Tuning an antibody against a Mycobacterium fragae DUF732 protein

The target, a DUF732 domain-containing protein or possibly one domain of it: MVAGIWLAPIAHADPQDQPFLSFLAEHNVGGDANTAIRAAHIACAQFTDGLPTSTVEAIVARQVPAVGGDRYWIMAGARQFYCPN

The starting antibody Fv: VH: EVQLQESGPSLVKPSQTLSLTCSVTGDSITRTSWSWIRKFPGNKLEYMGYIGASGRTYYHPSLKSRISITRDTSKNQYYLQLNSVTTEDTATYYCARGDLAYWGQGTSVTVSS VL: DIVLTQSPATLSVTPGDSVSLSCRASQSVSKYLHWYQQKSHESPRLLIKYATELVSGIPSRFSGSGSGTDFTLSINSVETEDFGMYFCQQDYESPKTFGGGTKLEIK

Co-folded model of the target and the binder:
Amino acid sequence: MVAGIWLAPIAHADPQDQPFLSFLAEHNVGGDANTAIRAAHIACAQFTDGLPTSTVEAIVARQVPAVGGDRYWIMAGARQFYCPN
Amino acid sequence: EVQLQESGPSLVKPSQTLSLTCSVTGDSITRTSWSWIRKFPGNKLEYMGYIGASGRTYYHPSLKSRISITRDTSKNQYYLQLNSVTTEDTATYYCARGDLAYWGQGTSVTVSS
Amino acid sequence: DIVLTQSPATLSVTPGDSVSLSCRASQSVSKYLHWYQQKSHESPRLLIKYATELVSGIPSRFSGSGSGTDFTLSINSVETEDFGMYFCQQDYESPKTFGGGTKLEIK
Repeated sequence: MVAGIWLAPIAHADPQDQPFLSFLAEHNVGGDANTAIRAAHIACAQFTDGLPTSTVEAIVARQVPAVGGDRYWIMAGARQFYCPN
Repeated sequence: EVQLQESGPSLVKPSQTLSLTCSVTGDSITRTSWSWIRKFPGNKLEYMGYIGASGRTYYHPSLKSRISITRDTSKNQYYLQLNSVTTEDTATYYCARGDLAYWGQGTSVTVSS
Repeated sequence: DIVLTQSPATLSVTPGDSVSLSCRASQSVSKYLHWYQQKSHESPRLLIKYATELVSGIPSRFSGSGSGTDFTLSINSVETEDFGMYFCQQDYESPKTFGGGTKLEIK
């Protein structure tokens, strides 16, 4: 009997993508994985360039409106998995 | 572990330029932003500004005409210059990572004749 | 600039007491409020980030609560090593600002 091992298609090459998406799932963030990853990288670029949180939040809301209220968890995941702390 | 260390003079005369160095180990200064903060006598903390991963800078508006933050990525160091100092610039100066989770030990600077 | 007002300015307690320190912002900072401890001759040490998140390595007797304009740092059963200065700090808007501090001292 073959175990029901799920071989997910490779959605992205970055090894942090899967832990990031798992983190989002733990916080009930659904939707398109590539949209969430892109939003996280947009946030990271701003954070690493020192922009204040309110500015980063506004940029994500404007550039990736599809994430809506989920941007809080996407920004938290970005800090944890993509940006240096 | 990220470590930061301030260095520079402890005494500066009024009207001169205060120049400080922050030496960073355990992380590259090009990966995130890096800040300068000072603590005045009486325990008041003031955020002075930062240099971002791209080299973009931000300065507190009250200091904007006198402050410069620069870096040397090959030495993994970043710098504070504060021009035209007065006795009101007497403080302990800290360098810190942009998330303010890692701080240097601080360096005391007195501005006096 | 967002002004952070900390109270009380000084809090005198006996080890074993539980205490709460207040930080109030002049306008909403959402959850982007952080707490620091600074002991004599040391640099600030981050305790709580984003109002409520305990930093790794900080004792669990420390906790934070609040959002918007009203924030609290709580220390359950103060220990002798906890005496020192406590600052809140916001990074919601530029410039980043700090509160005036609360001195926690032995009674």

Heavy- and light-chain residues carry the prefixes H: and L:, numbered sequentially along each chain; unprefixed residues belong to the target. All structures and outcomes here are computed, not measured.

The site runs from helical Thr48 and Asp49, through the Gly50–Pro52 loop, to Thr53 and Ser54 in the next helix, and includes Arg79 and the terminal Asn85. Initially, the heavy chain meets Thr48–Leu51 and Asn85, while the light chain meets Thr53, Ser54 and Arg79. The starting design is the first running best.

Variant 1. What does H:R56Y do in CDR-H2? Prediction: affinity is far lower. H:Arg56 lies against Asp49 and Leu51, whereas the tyrosine variant has no reliable binding pose. Losing a positive charge beside acidic Asp49 may be costly in this background.

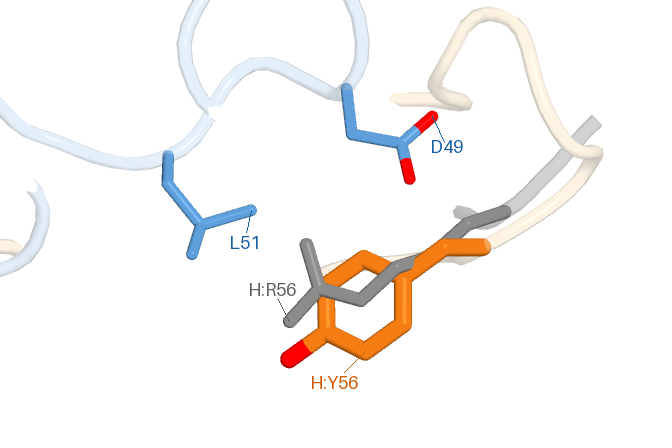
H:R56Y near Asp49 and Leu51, with the old side chain gray, the new one orange and target residues blue. Throughout, dashed lines are the polar contacts of just the one model drawn; the discussion ignores those that don't recur across predictions.

Variant 2. What happens when H:D99F in CDR-H3 joins L:Y92L in CDR-L3? Prediction: affinity is about the same. Phenylalanine keeps aspartate's contact with Asn85 and also reaches Phe47 and Arg79. Leucine retains the backbone hydrogen bonding to Ser54 and extends it to Thr53. The extra contacts bring no net benefit, and the pair is not kept.

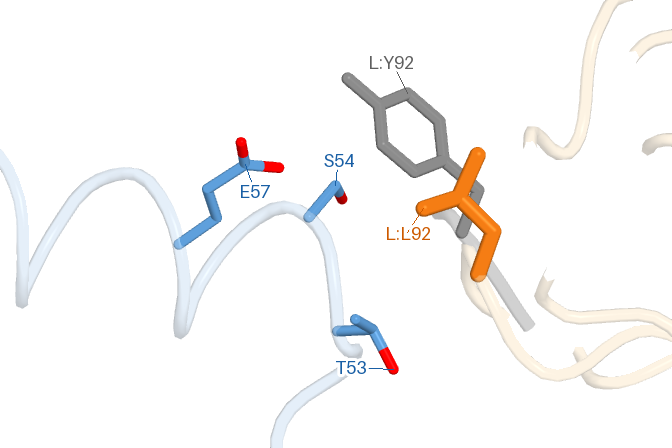
L:Y92L beside Thr53, Ser54 and Glu57.

Variant 3. How does L:D91Y in CDR-L3 fare? Prediction: affinity is much lower. L:Asp91 hydrogen-bonds to Thr53 through its backbone; with tyrosine, no dependable pose emerges. The ring may crowd this spot, and it removes a negative charge near Arg79.

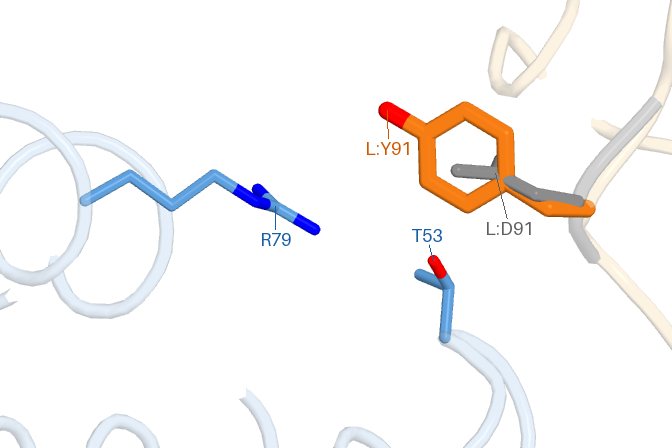
L:D91Y overlaid on the earlier pose, with Thr53 and Arg79.

Variant 4. What about L:E93G, in the same loop? Prediction: lower affinity. L:Glu93 only grazes Pro52 and Ser54, yet the glycine variant cannot be placed with confidence. Glycine's flexibility may loosen the neighbouring backbone that bonds to the target.

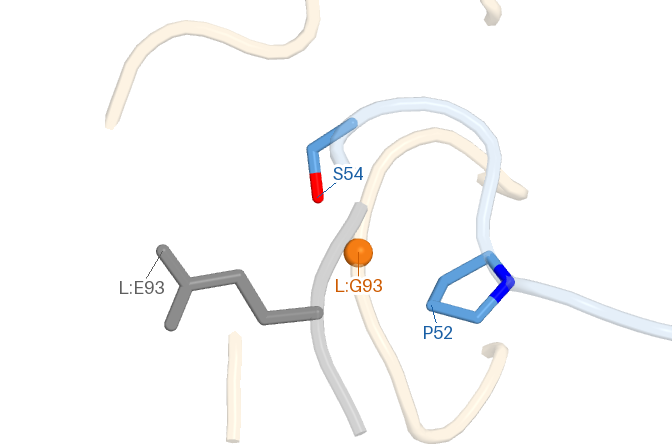
L:E93G near Pro52 and Ser54.

Variant 5. Does L:S94V in CDR-L3 change anything? Prediction: affinity holds level. Valine rests on Pro52, which serine merely brushes, but the H:Ser33 backbone bond to Thr48 disappears amid other shifts. Gains and losses may cancel, and serine stays.

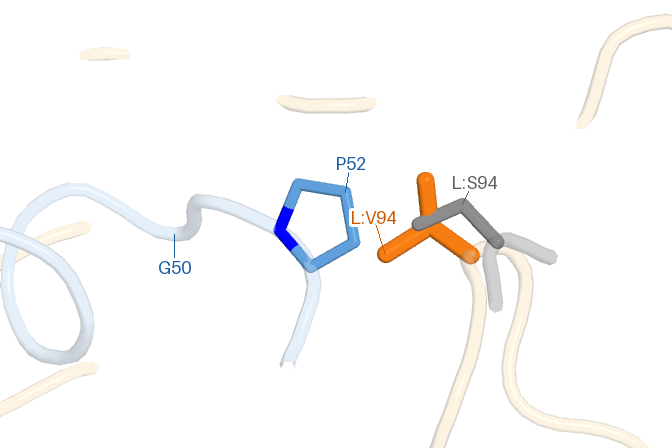
L:S94V near Gly50 and Pro52, with the old binder overlaid on the new pose.

Variant 6. What follows from H:G52L in CDR-H2? Prediction: affinity is lower. H:Gly52 sits in faint contact with Thr48 and Asp49, and leucine leaves the pose uncertain. A branched, nonpolar side chain may fit poorly against this polar stretch.

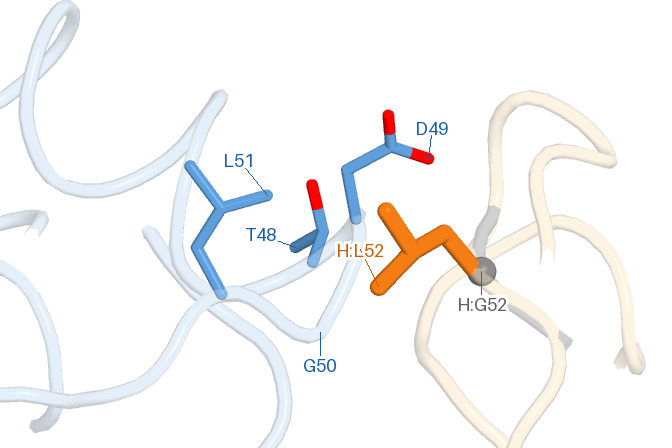
H:G52L overlaid on the earlier pose, with Thr48, Asp49, Gly50 and Leu51.

Variant 7. How does L:D91Q compare? Prediction: affinity comes out lower. No convincing pose remains to show the backbone bonding to Thr53. Glutamine and tyrosine are both neutral and larger than aspartate, suggesting that its charge, its compactness or both matter.

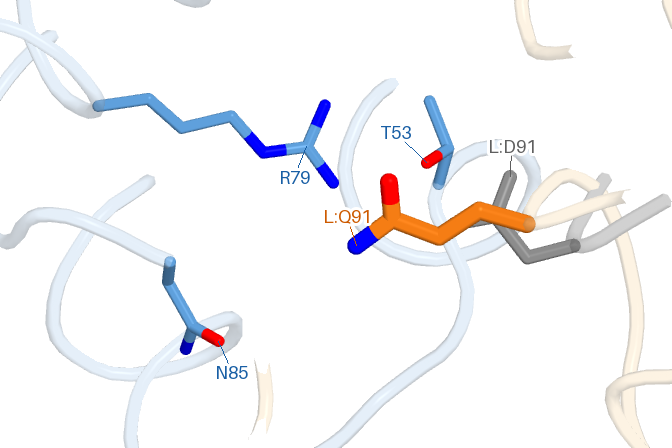
L:D91Q with Thr53, Arg79 and Asn85.

Variant 8. And H:G52K? Prediction: essentially unchanged affinity. Unlike glycine, lysine hydrogen-bonds to the Asp49 backbone, but H:Ser33 loses its bond to Thr48 and H:Tyr50 leaves Gly50. A flexible side chain can evidently be accommodated, with some rearrangement. Glycine stays.

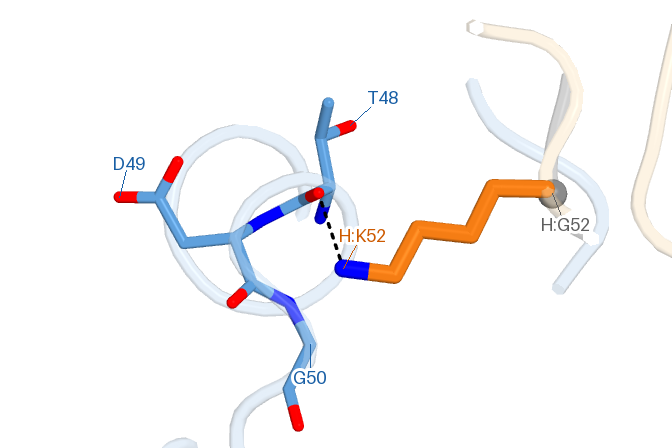
H:G52K near Thr48, Asp49 and Gly50, with the old binder overlaid on the new pose.

Variant 9. What does H:D27S do in CDR-H1? Prediction: affinity is higher, and this becomes the running best. Aspartate has no stable target contact and serine only skims Asn85, so contacts explain little. Asn85 ends the modelled chain, and removing a negative charge near its terminal carboxylate may ease repulsion.

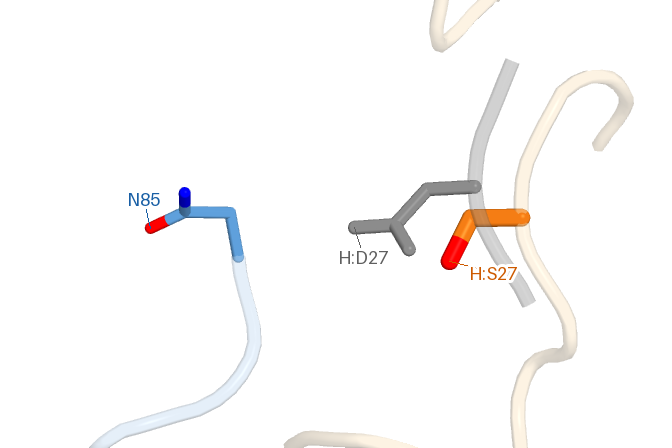
H:D27S near Asn85.

Variant 10. What is the effect of H:R97M in CDR-H3? Prediction: affinity is lower than the running best's. Both side chains lie against Asn85, so packing does not explain the difference. Arginine's positive charge may suit the target's terminus better than neutral methionine does.

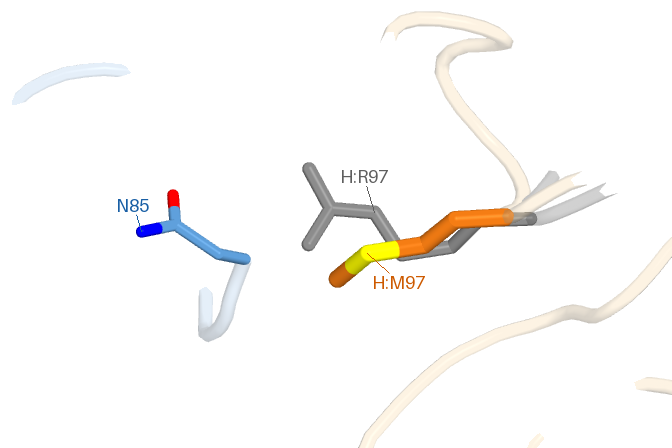
H:R97M beside Asn85.

Variant 11. How does L:K31M in CDR-L1 turn out? Prediction: affinity ends up lower. Methionine keeps lysine's contact with Tyr72 and adds Trp73, and L:Asp91 gains a salt bridge to Arg79. However, L:Tyr50 loses its hydrogen bond to Arg79, L:Tyr32 leaves Tyr72, and H:Arg97 leaves Asn85. These losses may outweigh the gains.

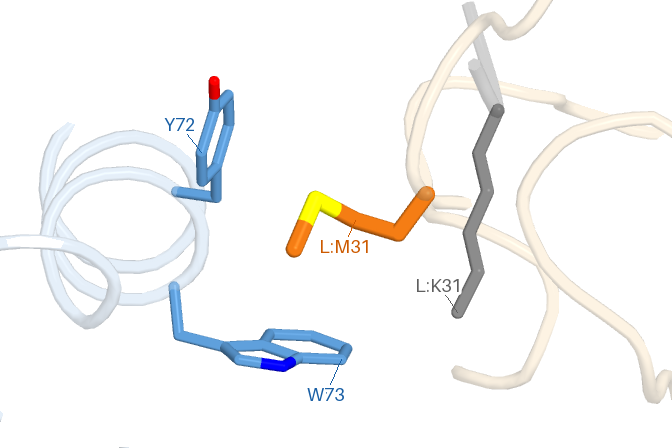
L:K31M with Tyr72 and Trp73.

Variant 12. What comes of L:S94D? Prediction: higher affinity, making this the running best. Aspartate sits against Pro52, closer than serine. L:Lys96 gains a hydrogen bond to the Gly50 backbone and H:Arg31 gains one to the Asn85 backbone, though some other contacts with Thr53 and Asn85 lapse. Valine also reaches Pro52 without benefit, so the new polar bonds are a likelier explanation than packing.

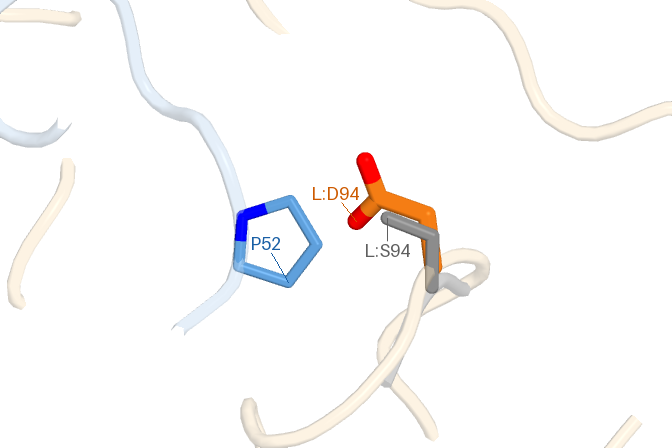
L:S94D beside Pro52.

Variant 13. What if H:G52R is combined with L:Y92N? Prediction: affinity is far lower. With no trustworthy pose, neither the light touch on Thr48 and Asp49 nor the bonding to Ser54 can be traced. Arginine could crowd CDR-H2, or asparagine could unsettle CDR-L3; their effects cannot be separated.

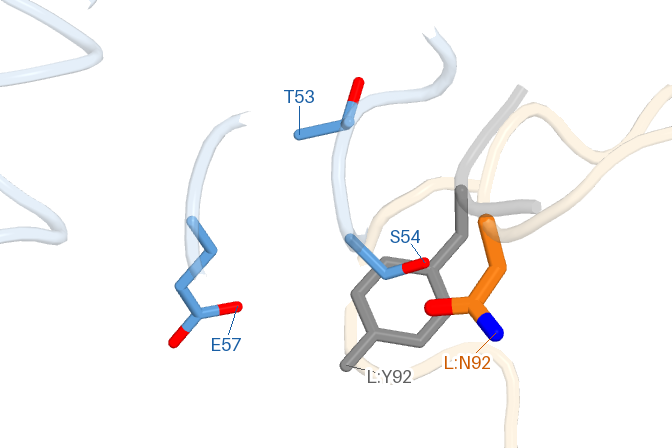
L:Y92N near Thr53, Ser54 and Glu57.

Variant 14. How does H:G52L behave in the current background? Prediction: much lower affinity. Replacing the glycine next to Thr48 and Asp49 again leaves the pose unresolved. Since lysine is tolerated in variant 8, leucine's shape or nonpolar character seems a better explanation than size alone.

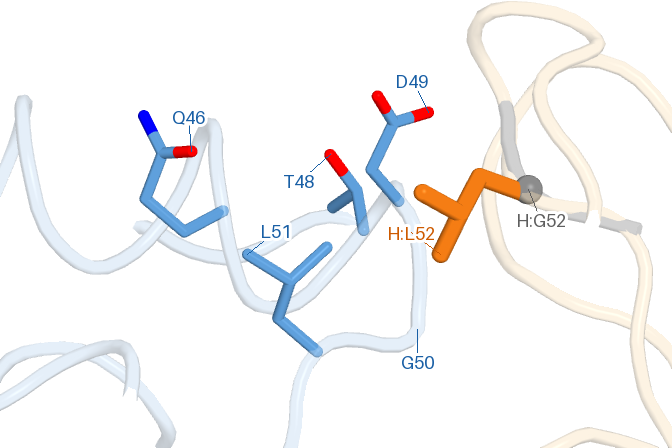
H:G52L overlaid on the earlier pose, with Gln46, Thr48, Asp49, Gly50 and Leu51.

Variant 15. What does L:Y92H do by itself? Prediction: affinity barely moves. Histidine preserves tyrosine's packing and backbone bonds at Ser54, as fits a position that works largely through its main chain. At Asn85, H:Arg97 regains contact while H:Arg31 loses its bond. Tyrosine stays.

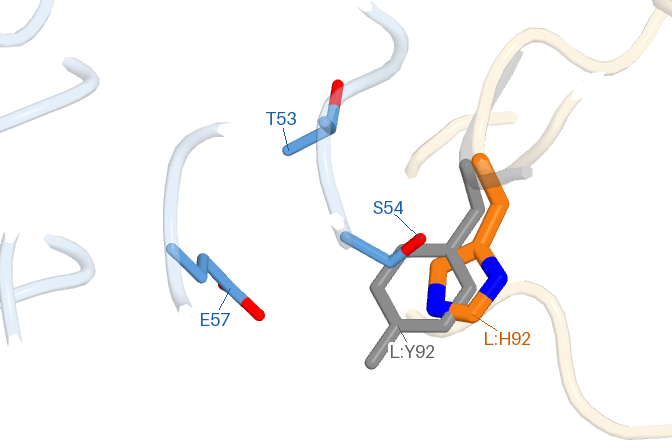
L:Y92H with Thr53, Ser54 and Glu57.

Variant 16. What happens when H:R56Y is paired with L:V55A in CDR-L2? Prediction: affinity is comparable to the running best's. Tyrosine gives up arginine's salt bridge to Asp49 but lies against Asp49 and Leu51, while neither residue at L:55 steadily touches the target. The contrast with variant 1 could reflect L:V55A or the substitutions kept since then. The pair is not carried forward.

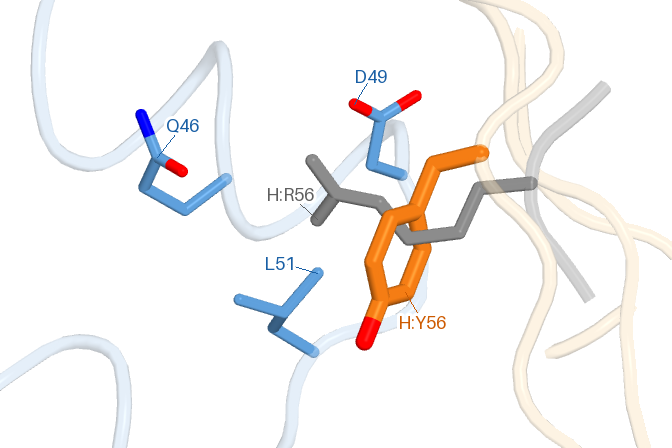
H:R56Y near Gln46, Asp49 and Leu51.

Variant 17. How do H:Y50L in CDR-H2 and L:Y32Q in CDR-L1 fare together? Prediction: affinity is higher, and both enter the running best. Leucine still covers Gly50, without tyrosine's hydrogen bond to its backbone. Glutamine gives up contact with Tyr72 but stays against Thr53 and adds a hydrogen bond there, a natural match between amide and hydroxyl. H:Arg97 also returns to Asn85. Neither substitution can be credited alone.

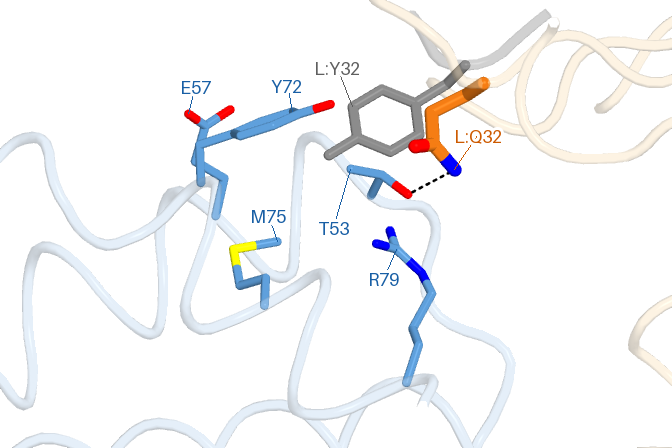
L:Y32Q with Thr53, Glu57, Tyr72, Met75 and Arg79.

Variant 18. What does H:L50V do? Prediction: affinity is lower. Where leucine covers Gly50, valine scarcely reaches Asp49 or Gly50. H:Arg56 trades its packing on Asp49 and Leu51 and its bond to the Asp49 backbone for a salt bridge. Valine is probably too short to fill the space over glycine.

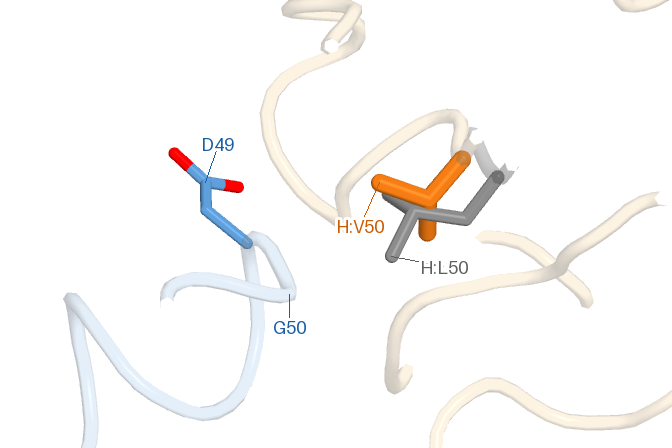
H:L50V near Asp49 and Gly50.

The overall best is variant 17, carrying H:D27S, H:Y50L, L:Y32Q and L:S94D. Its modelled interface is confident, and its predicted affinity is far higher than the starting design's.

Its sequence: VH: EVQLQESGPSLVKPSQTLSLTCSVTGSSITRTSWSWIRKFPGNKLEYMGLIGASGRTYYHPSLKSRISITRDTSKNQYYLQLNSVTTEDTATYYCARGDLAYWGQGTSVTVSS VL: DIVLTQSPATLSVTPGDSVSLSCRASQSVSKQLHWYQQKSHESPRLLIKYATELVSGIPSRFSGSGSGTDFTLSINSVETEDFGMYFCQQDYEDPKTFGGGTKLEIK

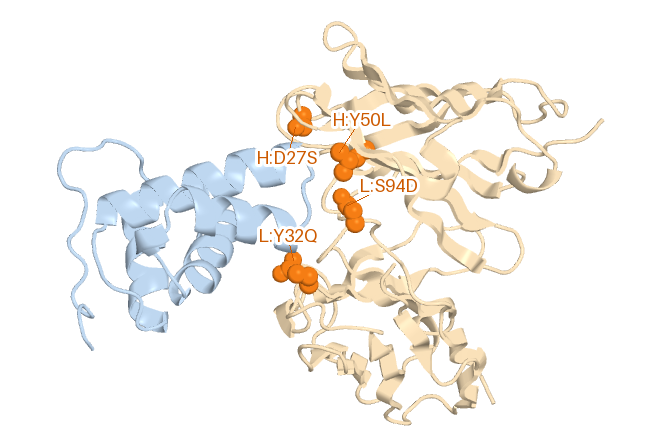
The final complex, target pale blue and binder pale orange, with side chains that differ from the start as orange spheres.

What does this target want? The predictions favor backbone hydrogen bonding at both ends of the Gly50–Pro52 loop: H:Ser33, H:Ala53 and H:Ser54 on Thr48 and Asp49, and L:Asp91 and L:Tyr92 on Thr53 and Ser54. Between them, they favor a side chain long enough to cover Gly50 at H:50, aspartate against Pro52 at L:94, and L:Lys96 bonding to the loop's backbone. Glutamine at L:32 suits Thr53, at least alongside H:Leu50, and L:Tyr50 supplies a hydroxyl for Arg79.

Near Asn85, the predictions favor neutral serine at H:27 and arginine at H:97, with H:Arg31 also contributing contacts. Arginine is the safer choice at H:56 beside Asp49, while L:92 tolerates some variety. They disfavor leucine at H:52, larger neutral residues at L:91, glycine at L:93, valine at H:50 and methionine at H:97 or L:31. Extra hydrophobic contact alone does not raise predicted affinity in these variants.